# Mutations in a nanobody against a DUF5133 domain-containing protein

The target is a DUF5133 domain-containing protein.

Target sequence: MLLPARDEVARHLERYRAWERLMLASPDNRAVRGSFEDTGYTLCVLMGKRCAREAVDAAELYLNTREPRERPVSDVCAAPSANA

Starting nanobody: ELQLVESGGGLVQAGGSLTVSCAASGDTISSYVMGWSRQAPGKERELVAEINRDGITIYADTVKGRFTISRDNAKNTLYLQMNSLKPEDTAMYYCAAFRLGGGGGTIDHWGQGTQVTVSG

Backbone model:
Amino acid sequence: MLLPARDEVARHLERYRAWERLMLASPDNRAVRGSFEDTGYTLCVLMGKRCAREAVDAAELYLNTREPRERPVSDVCAAPSANA
Amino acid sequence: ELQLVESGGGLVQAGGSLTVSCAASGDTISSYVMGWSRQAPGKERELVAEINRDGITIYADTVKGRFTISRDNAKNTLYLQMNSLKPEDTAMYYCAAFRLGGGGGTIDHWGQGTQVTVSG
Repeated sequence: MLLPARDEVARHLERYRAWERLMLASPDNRAVRGSFEDTGYTLCVLMGKRCAREAVDAAELYLNTREPRERPVSDVCAAPSANA
Repeated sequence: ELQLVESGGGLVQAGGSLTVSCAASGDTISSYVMGWSRQAPGKERELVAEINRDGITIYADTVKGRFTISRDNAKNTLYLQMNSLKPEDTAMYYCAAFRLGGGGGTIDHWGQGTQVTVSG
């Protein structure tokens, strides 16, 4: 069984962080929040976790990288939005 | 299967403008989150811009205010308008499409890249 490619994990973590920054700058924008939650769900699928927080932690550990940022504004395990 | 081909790269003077395009075939881009990434020699690939299915965009801090991503689903084409170009924007620019696969992974499609070289 193959583990996810490190480059793939890194790319999707980068996407997650980019959408997170936009969501934090626009906290009332439901479409932005939906897109952020979709990137969290993508990491959940990739890392085999139920919650975005766990998936982000697993991705960071897998890459041996510690990210100095705030936790996500939501730690609820989200289903993908329609715009994913 | 979705195929992506970038075009429009070239040599441009610092302060100049350039538009790169990504033509898609084999599938429509309407169901994909589309994006541009770039890779300078000796550096890792970095996210430049992304546009979701609803047209909401994100940008790397290094390009905000200078670059504009757009999509034309009817023409099956993704664009990146680059203004106020700097030598540090020199890189191979890659078009990407992302969609969740049904088997617990993502479907990532990449083009071959188009070179942008900013002199001066």

All structures and binding changes here come from a computational model judging predicted interfaces, not from measurement.

## Glutamate 50 to valine

The first candidate changes glutamate 50 to valine in CDR2 (numbering is sequential along each chain). Glu50 forms a salt bridge with target Arg15 and a hydrogen bond to target Trp19.

Predicted affinity falls, so the starting design remains the parent, the best design so far. The variant cannot be placed reliably on the target, probably because a short hydrocarbon side chain supplies neither polar interaction.

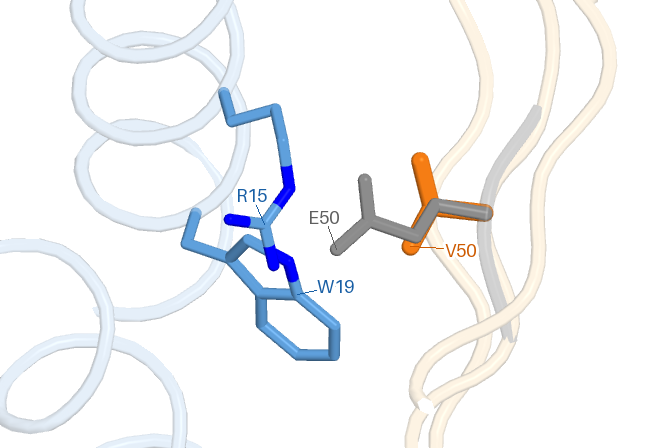
Glutamate 50 to valine overlaid on the parent's pose, with the old side chain gray, the new one orange, and target Arg15 and Trp19 blue. Here and below, any dashes link polar atoms that lie close in one sampled model; the text goes by what most predictions agree on, which may be fewer bonds.

## Serine 31 to phenylalanine

In CDR1, serine 31 to phenylalanine replaces a residue with no consistent target contact.

Predicted affinity is essentially unchanged, and the parent stays. Phe31 finds no lasting partner either, which suggests that this position lies outside the interface.

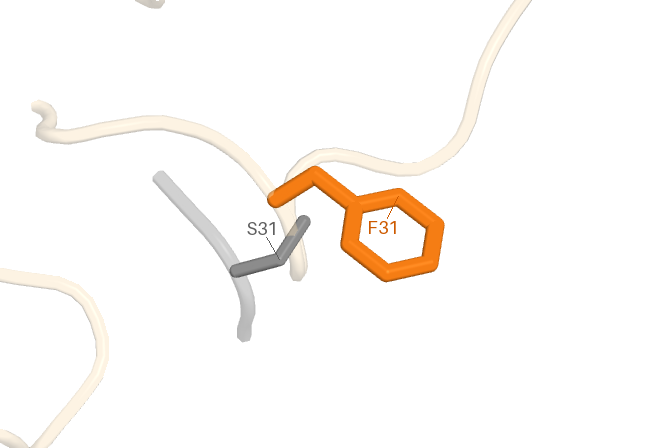
Serine 31 to phenylalanine, with no target residue near enough to draw.

## Phenylalanine 98 to tryptophan

Phenylalanine 98 to tryptophan enlarges a CDR3 ring that rests against target His12 and Arg15.

The modelled interface holds level, and the mutation is not kept. Trp98 meets the same residues, so its extra surface seems to add little.

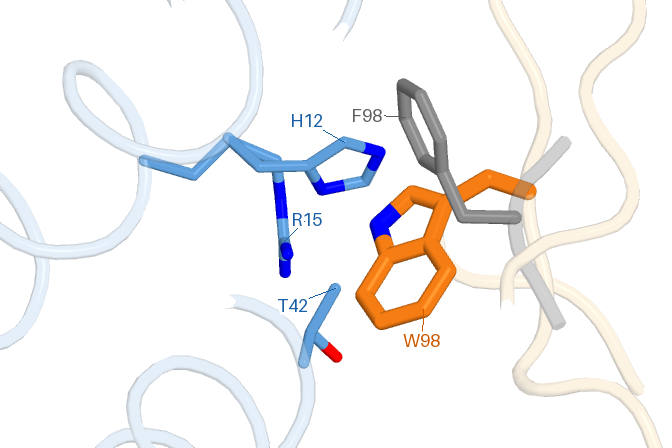
Phenylalanine 98 to tryptophan beside target His12, Arg15 and Thr42.

## Leucine 100 to phenylalanine

Leu100, also in CDR3, lies against target Tyr41 and Thr42. Here it becomes phenylalanine.

Predicted affinity stays about the same, and leucine is retained. The ring contacts target Asp38 instead. Elsewhere, binder Asp54 reaches target Ala31 while binder Thr106 loses its hydrogen bond to target Glu8, apparently an even trade.

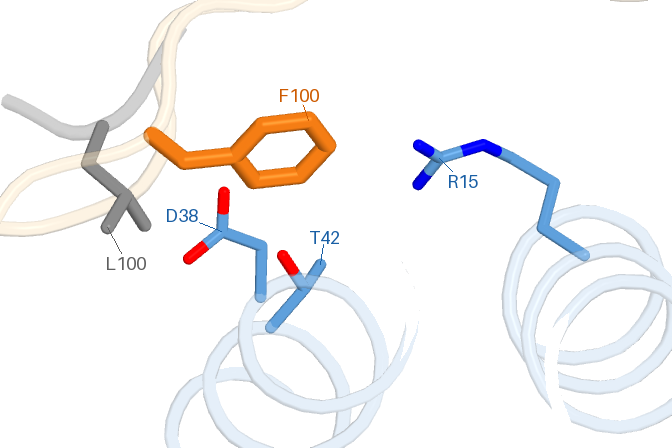
Leucine 100 to phenylalanine near target Arg15, Asp38 and Thr42, with the parent overlaid on the new pose.

## Phenylalanine 98 to histidine

Phenylalanine 98 to histidine puts a smaller, polar ring where Phe98 meets target His12 and Arg15.

Predicted affinity rises sharply, and this candidate becomes the parent. His98 keeps the His12 contact and exchanges Arg15 for target Thr42, to which it hydrogen bonds. That bond, which phenylalanine cannot make and tryptophan does not show, may explain the gain.

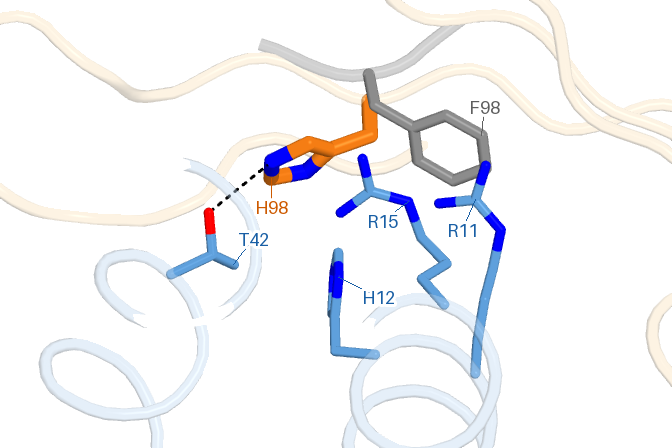
Phenylalanine 98 to histidine among target Arg11, His12, Arg15 and Thr42.

## Aspartate 108 to serine

Aspartate 108 to serine removes a CDR3 charge with mixed surroundings. Asp108 has a salt bridge to target Arg11 and a hydrogen bond to target His12, but also sits against the target's negatively charged Glu8.

The modelled interface deteriorates, so aspartate stays. Ser108 only grazes His12, and binder His98 loses its His12 contact and its hydrogen bond to target Thr42. The aspartate's favorable interactions seem to outweigh any repulsion from Glu8.

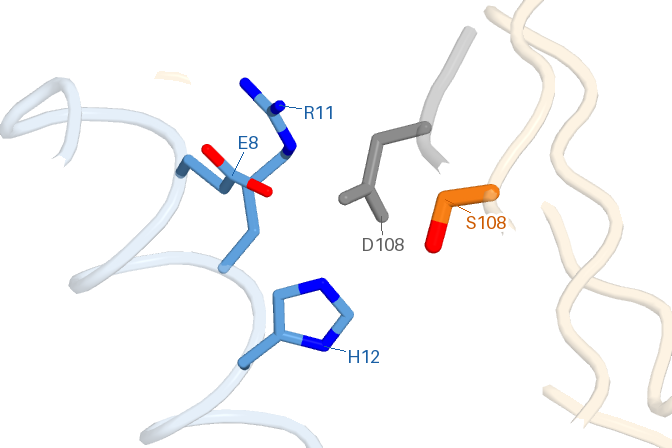
Aspartate 108 to serine with target Glu8, Arg11 and His12.

## Isoleucine 58 to methionine and alanine 96 to glutamate

This candidate combines isoleucine 58 to methionine in CDR2 with alanine 96 to glutamate in CDR3. Ile58 covers target Ala18, Trp19 and Leu22, while Ala96 touches target Arg11.

Together they leave predicted affinity about level, and neither is kept. Met58 covers the same patch. Glu96 gains a salt bridge to Arg11, but binder Asp108 loses its own, and binder His98 loses its hydrogen bond to target Thr42. The acids may simply compete for the same arginine.

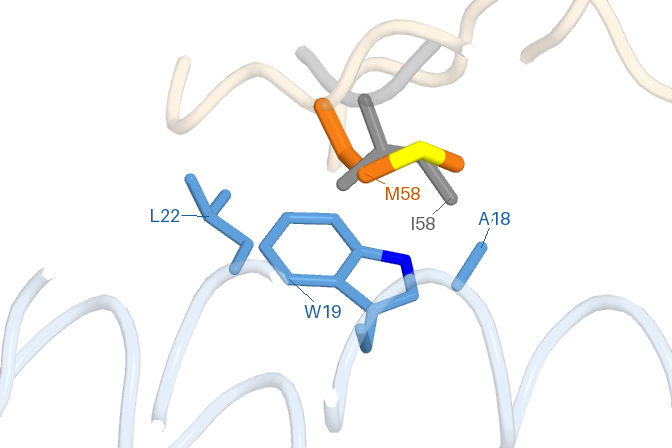
Isoleucine 58 to methionine against target Ala18, Trp19 and Leu22.

## Leucine 100 to methionine

Leucine 100 to methionine places a longer, unbranched chain where leucine meets target Tyr41 and Thr42.

No real change in affinity is predicted, and the parent stands. Met100 keeps those contacts and extends to target Val45, a gain perhaps offset by the cost of ordering a more flexible side chain.

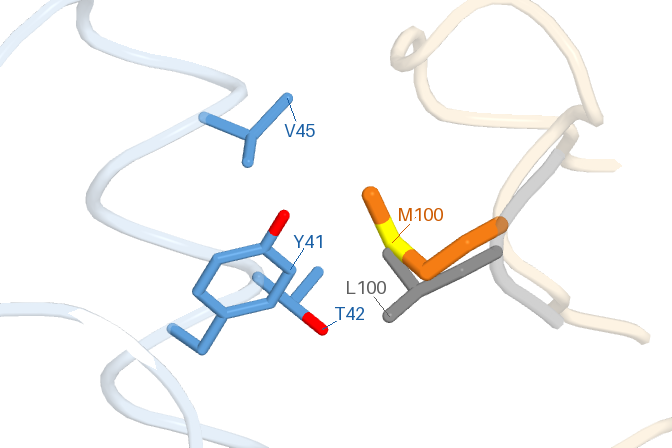
Leucine 100 to methionine with target Tyr41, Thr42 and Val45.

## Valine 33 to leucine and threonine 106 to alanine

Valine 33 to leucine in CDR1 comes with threonine 106 to alanine in CDR3. Val33 lightly brushes target Arg11 and Arg15, and Thr106 rests on target Val45.

The pair is expected to reduce affinity greatly and is dropped. Leu33 reaches target Trp19, Ala106 has only a faint contact with target Thr42, and binder His98 shifts from target His12 to Arg15. Crowding at 33, lost packing at 106 or both could be responsible.

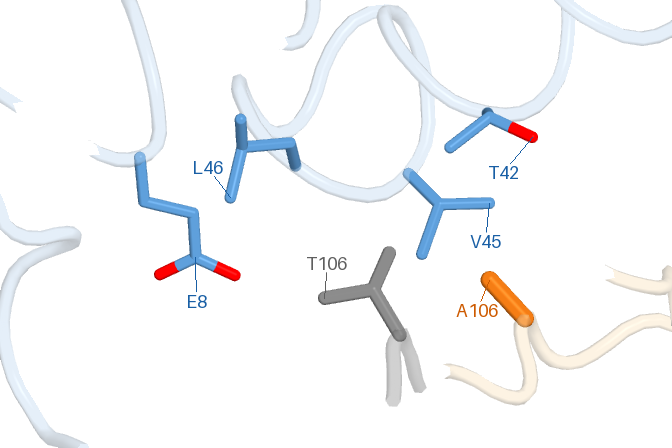
Threonine 106 to alanine near target Glu8, Thr42, Val45 and Leu46.

## Asparagine 52 to arginine

Asparagine 52 to arginine alters a CDR2 residue that leans on target Trp19 and hydrogen bonds to target Ser35.

Predicted affinity decreases steeply, and Asn52 is retained. No dependable binding arrangement emerges for the variant. A long, charged side chain probably cannot fit where the compact amide sits.

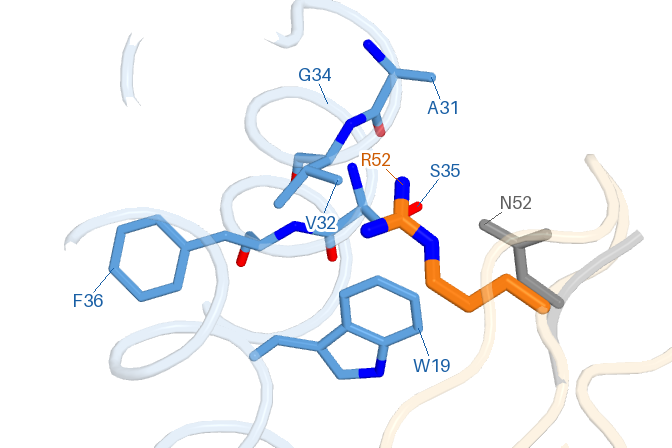
Asparagine 52 to arginine overlaid on the parent's pose, near target Trp19, Ala31, Val32 and Ser35.

## Asparagine 52 to aspartate and histidine 98 to tyrosine

Here asparagine 52 to aspartate is paired with histidine 98 to tyrosine. In the parent, Asn52 engages target Trp19 and Ser35, and His98 engages target His12 and Thr42.

The modelled interface deteriorates severely, and both mutations are discarded. The nanobody adopts a different pose, with Asp52 forming a salt bridge to target Arg15 and Tyr98 lying against target Arg21. The new charge pair apparently cannot repay the lost contacts, though either mutation could be driving the move.

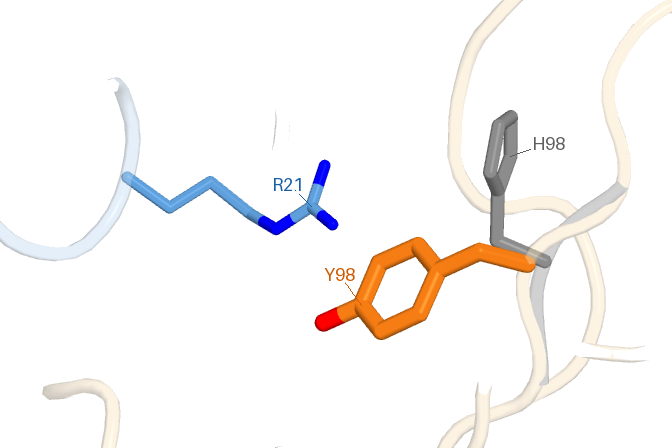
Histidine 98 to tyrosine beside target Arg21, with the parent overlaid on the new pose.

## Glutamate 50 to methionine and isoleucine 56 to phenylalanine

Glutamate 50 to methionine and isoleucine 56 to phenylalanine both lie in CDR2. In this parent, Glu50 pairs with target Arg11 and Arg15 and hydrogen bonds to target Trp19. Ile56 sits on target Trp19, Ala31 and Val32.

Predicted affinity falls a long way, leaving the parent in place. The variant's pose is too uncertain to read contacts from. Loss of the carboxylate is the likelier cause, given the earlier valine result, but this candidate does not separate the mutations.

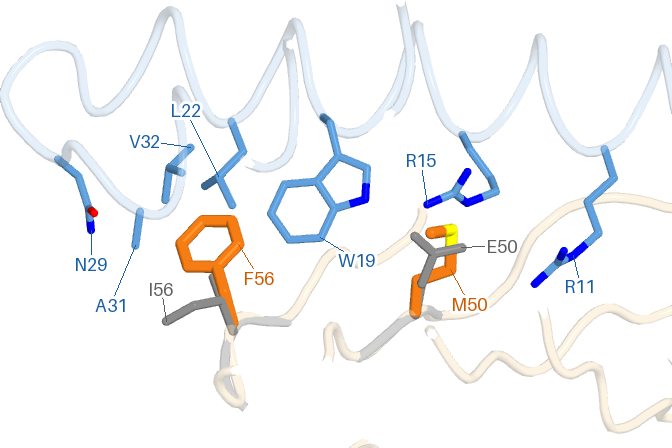
Glutamate 50 to methionine and isoleucine 56 to phenylalanine overlaid on the parent's pose, near target Arg11, Arg15, Trp19, Ala31 and Val32.

## Leucine 100 to tryptophan and threonine 106 to serine

Leucine 100 to tryptophan enlarges the residue touching target Tyr41 and Thr42, while threonine 106 to serine trims the one touching target Val45.

Predicted affinity decreases, so neither carries forward. Trp100 keeps Tyr41 but swaps Thr42 for target Pro80, and Ser106 has no stable contact. Losing threonine's methyl group may cost useful packing, although the bulky indole could also contribute.

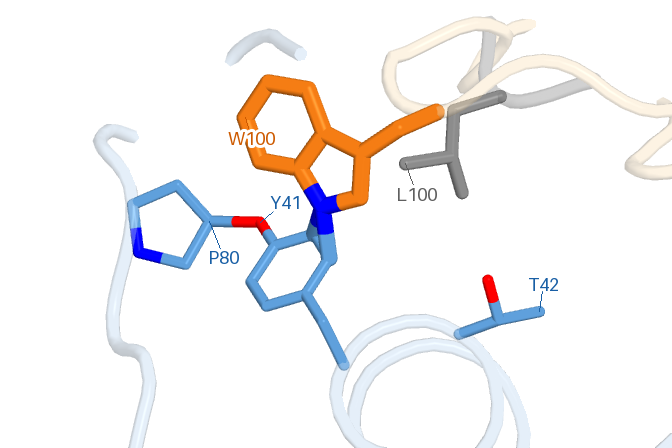
Leucine 100 to tryptophan with target Tyr41, Thr42 and Pro80.

## Threonine 106 to isoleucine

Threonine 106 to isoleucine replaces a hydroxyl with an ethyl group on the residue that contacts target Val45.

The modelled interface improves, making this the new parent. Ile106 spans target Thr42, Val45 and Leu46, although binder Leu100 gives up Thr42. A larger nonpolar side chain seems to suit this mostly hydrophobic stretch of helix, consistent with the losses in candidates carrying alanine or serine here.

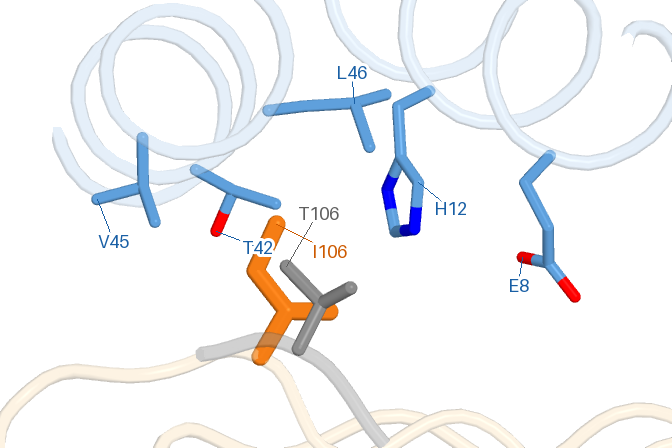
Threonine 106 to isoleucine among target Glu8, His12, Thr42, Val45 and Leu46.

## Histidine 98 to phenylalanine and leucine 100 to isoleucine

Histidine 98 to phenylalanine restores the starting ring, alongside leucine 100 to isoleucine. His98 touches target His12 and hydrogen bonds to target Thr42, while Leu100 now rests only on target Tyr41.

Predicted affinity increases, and both mutations join the parent. Phe98 returns to target His12 and Arg15, and Ile100 contacts target Asp38 as well as Tyr41. Binder Gly104 gains a backbone hydrogen bond to Tyr41, while binder Asp108 loses its salt bridge to target Arg11.

The contacts do not fully explain why giving up histidine is now acceptable. With Ile106 covering Thr42, the histidine's hydrogen bond may matter less, or Ile100 may more than cover its loss. Neither mutation can take the credit alone.

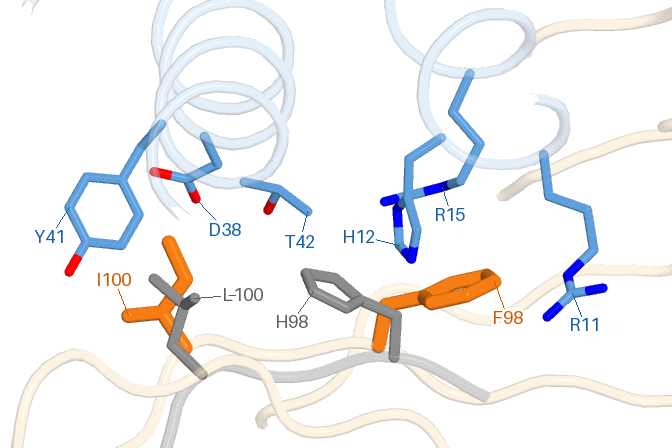
Histidine 98 to phenylalanine and leucine 100 to isoleucine, with target Arg11, His12, Arg15, Asp38, Tyr41 and Thr42.

## Isoleucine 56 to phenylalanine

Isoleucine 56 to phenylalanine now appears alone, at the position contacting target Trp19, Ala31 and Val32.

Predicted affinity hardly moves, and isoleucine stays. Phe56 keeps those contacts and adds target Asn29, and binder Asn52 gains a hydrogen bond to the Ala31 backbone, without evident benefit. This tolerance points again to position 50 as the problem in the earlier pair, though the parent differs.

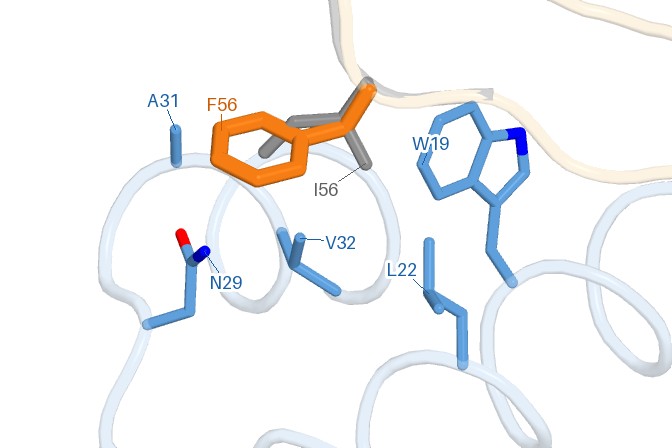
Isoleucine 56 to phenylalanine near target Trp19, Leu22, Asn29, Ala31 and Val32, with the parent overlaid on the new pose.

## The final design and what the target wants

The best design overall differs from the start by leucine 100 to isoleucine and threonine 106 to isoleucine, with position 98 back at phenylalanine. Its predicted affinity is far higher than the start's, and its interface is modelled with confidence.

Final nanobody: ELQLVESGGGLVQAGGSLTVSCAASGDTISSYVMGWSRQAPGKERELVAEINRDGITIYADTVKGRFTISRDNAKNTLYLQMNSLKPEDTAMYYCAAFRIGGGGGIIDHWGQGTQVTVSG

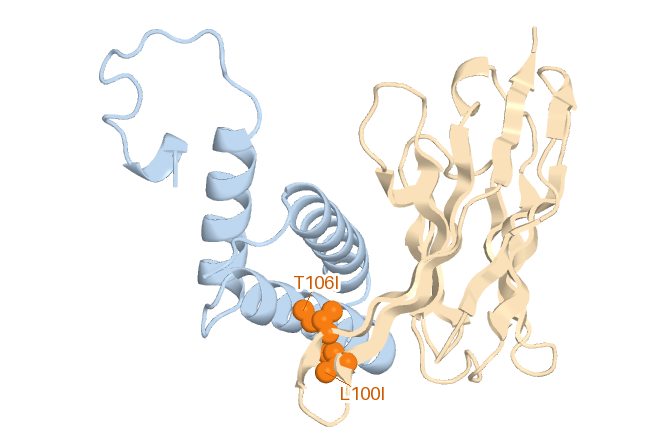
The whole final complex, with the target pale blue, the binder pale orange and side chains that differ from the start as orange spheres.

In CDR2, the predictions favor specific polar partners. Binder Glu50 supplies a carboxylate for target Arg15 and Trp19, and binder Asn52 a compact amide for target Ser35. Beside them, binder positions 56 and 58 suit hydrophobic side chains covering the patch around Trp19, and isoleucine is enough at both.

In CDR3, they favor isoleucine at 106 against target Thr42, Val45 and Leu46, and a medium-sized hydrophobic residue at 100 against target Tyr41. Position 98 suits a modest ring beside target His12, either histidine or phenylalanine depending on its neighbors. Binder Asp108, which hydrogen bonds to His12, is preferred over serine despite the nearby target Glu8.

The final model also pairs binder Arg53 with target Asp38, and framework Leu47 and Trp110 with target Glu14 and Arg11 respectively, though no candidate tests these positions.

The predictions argue against removing the acids at 50 and 108, putting arginine at 52 and, less certainly, shrinking 106. Larger aromatic side chains at 31, 56, 98 or 100 bring no predicted gain, even where they reach new target residues.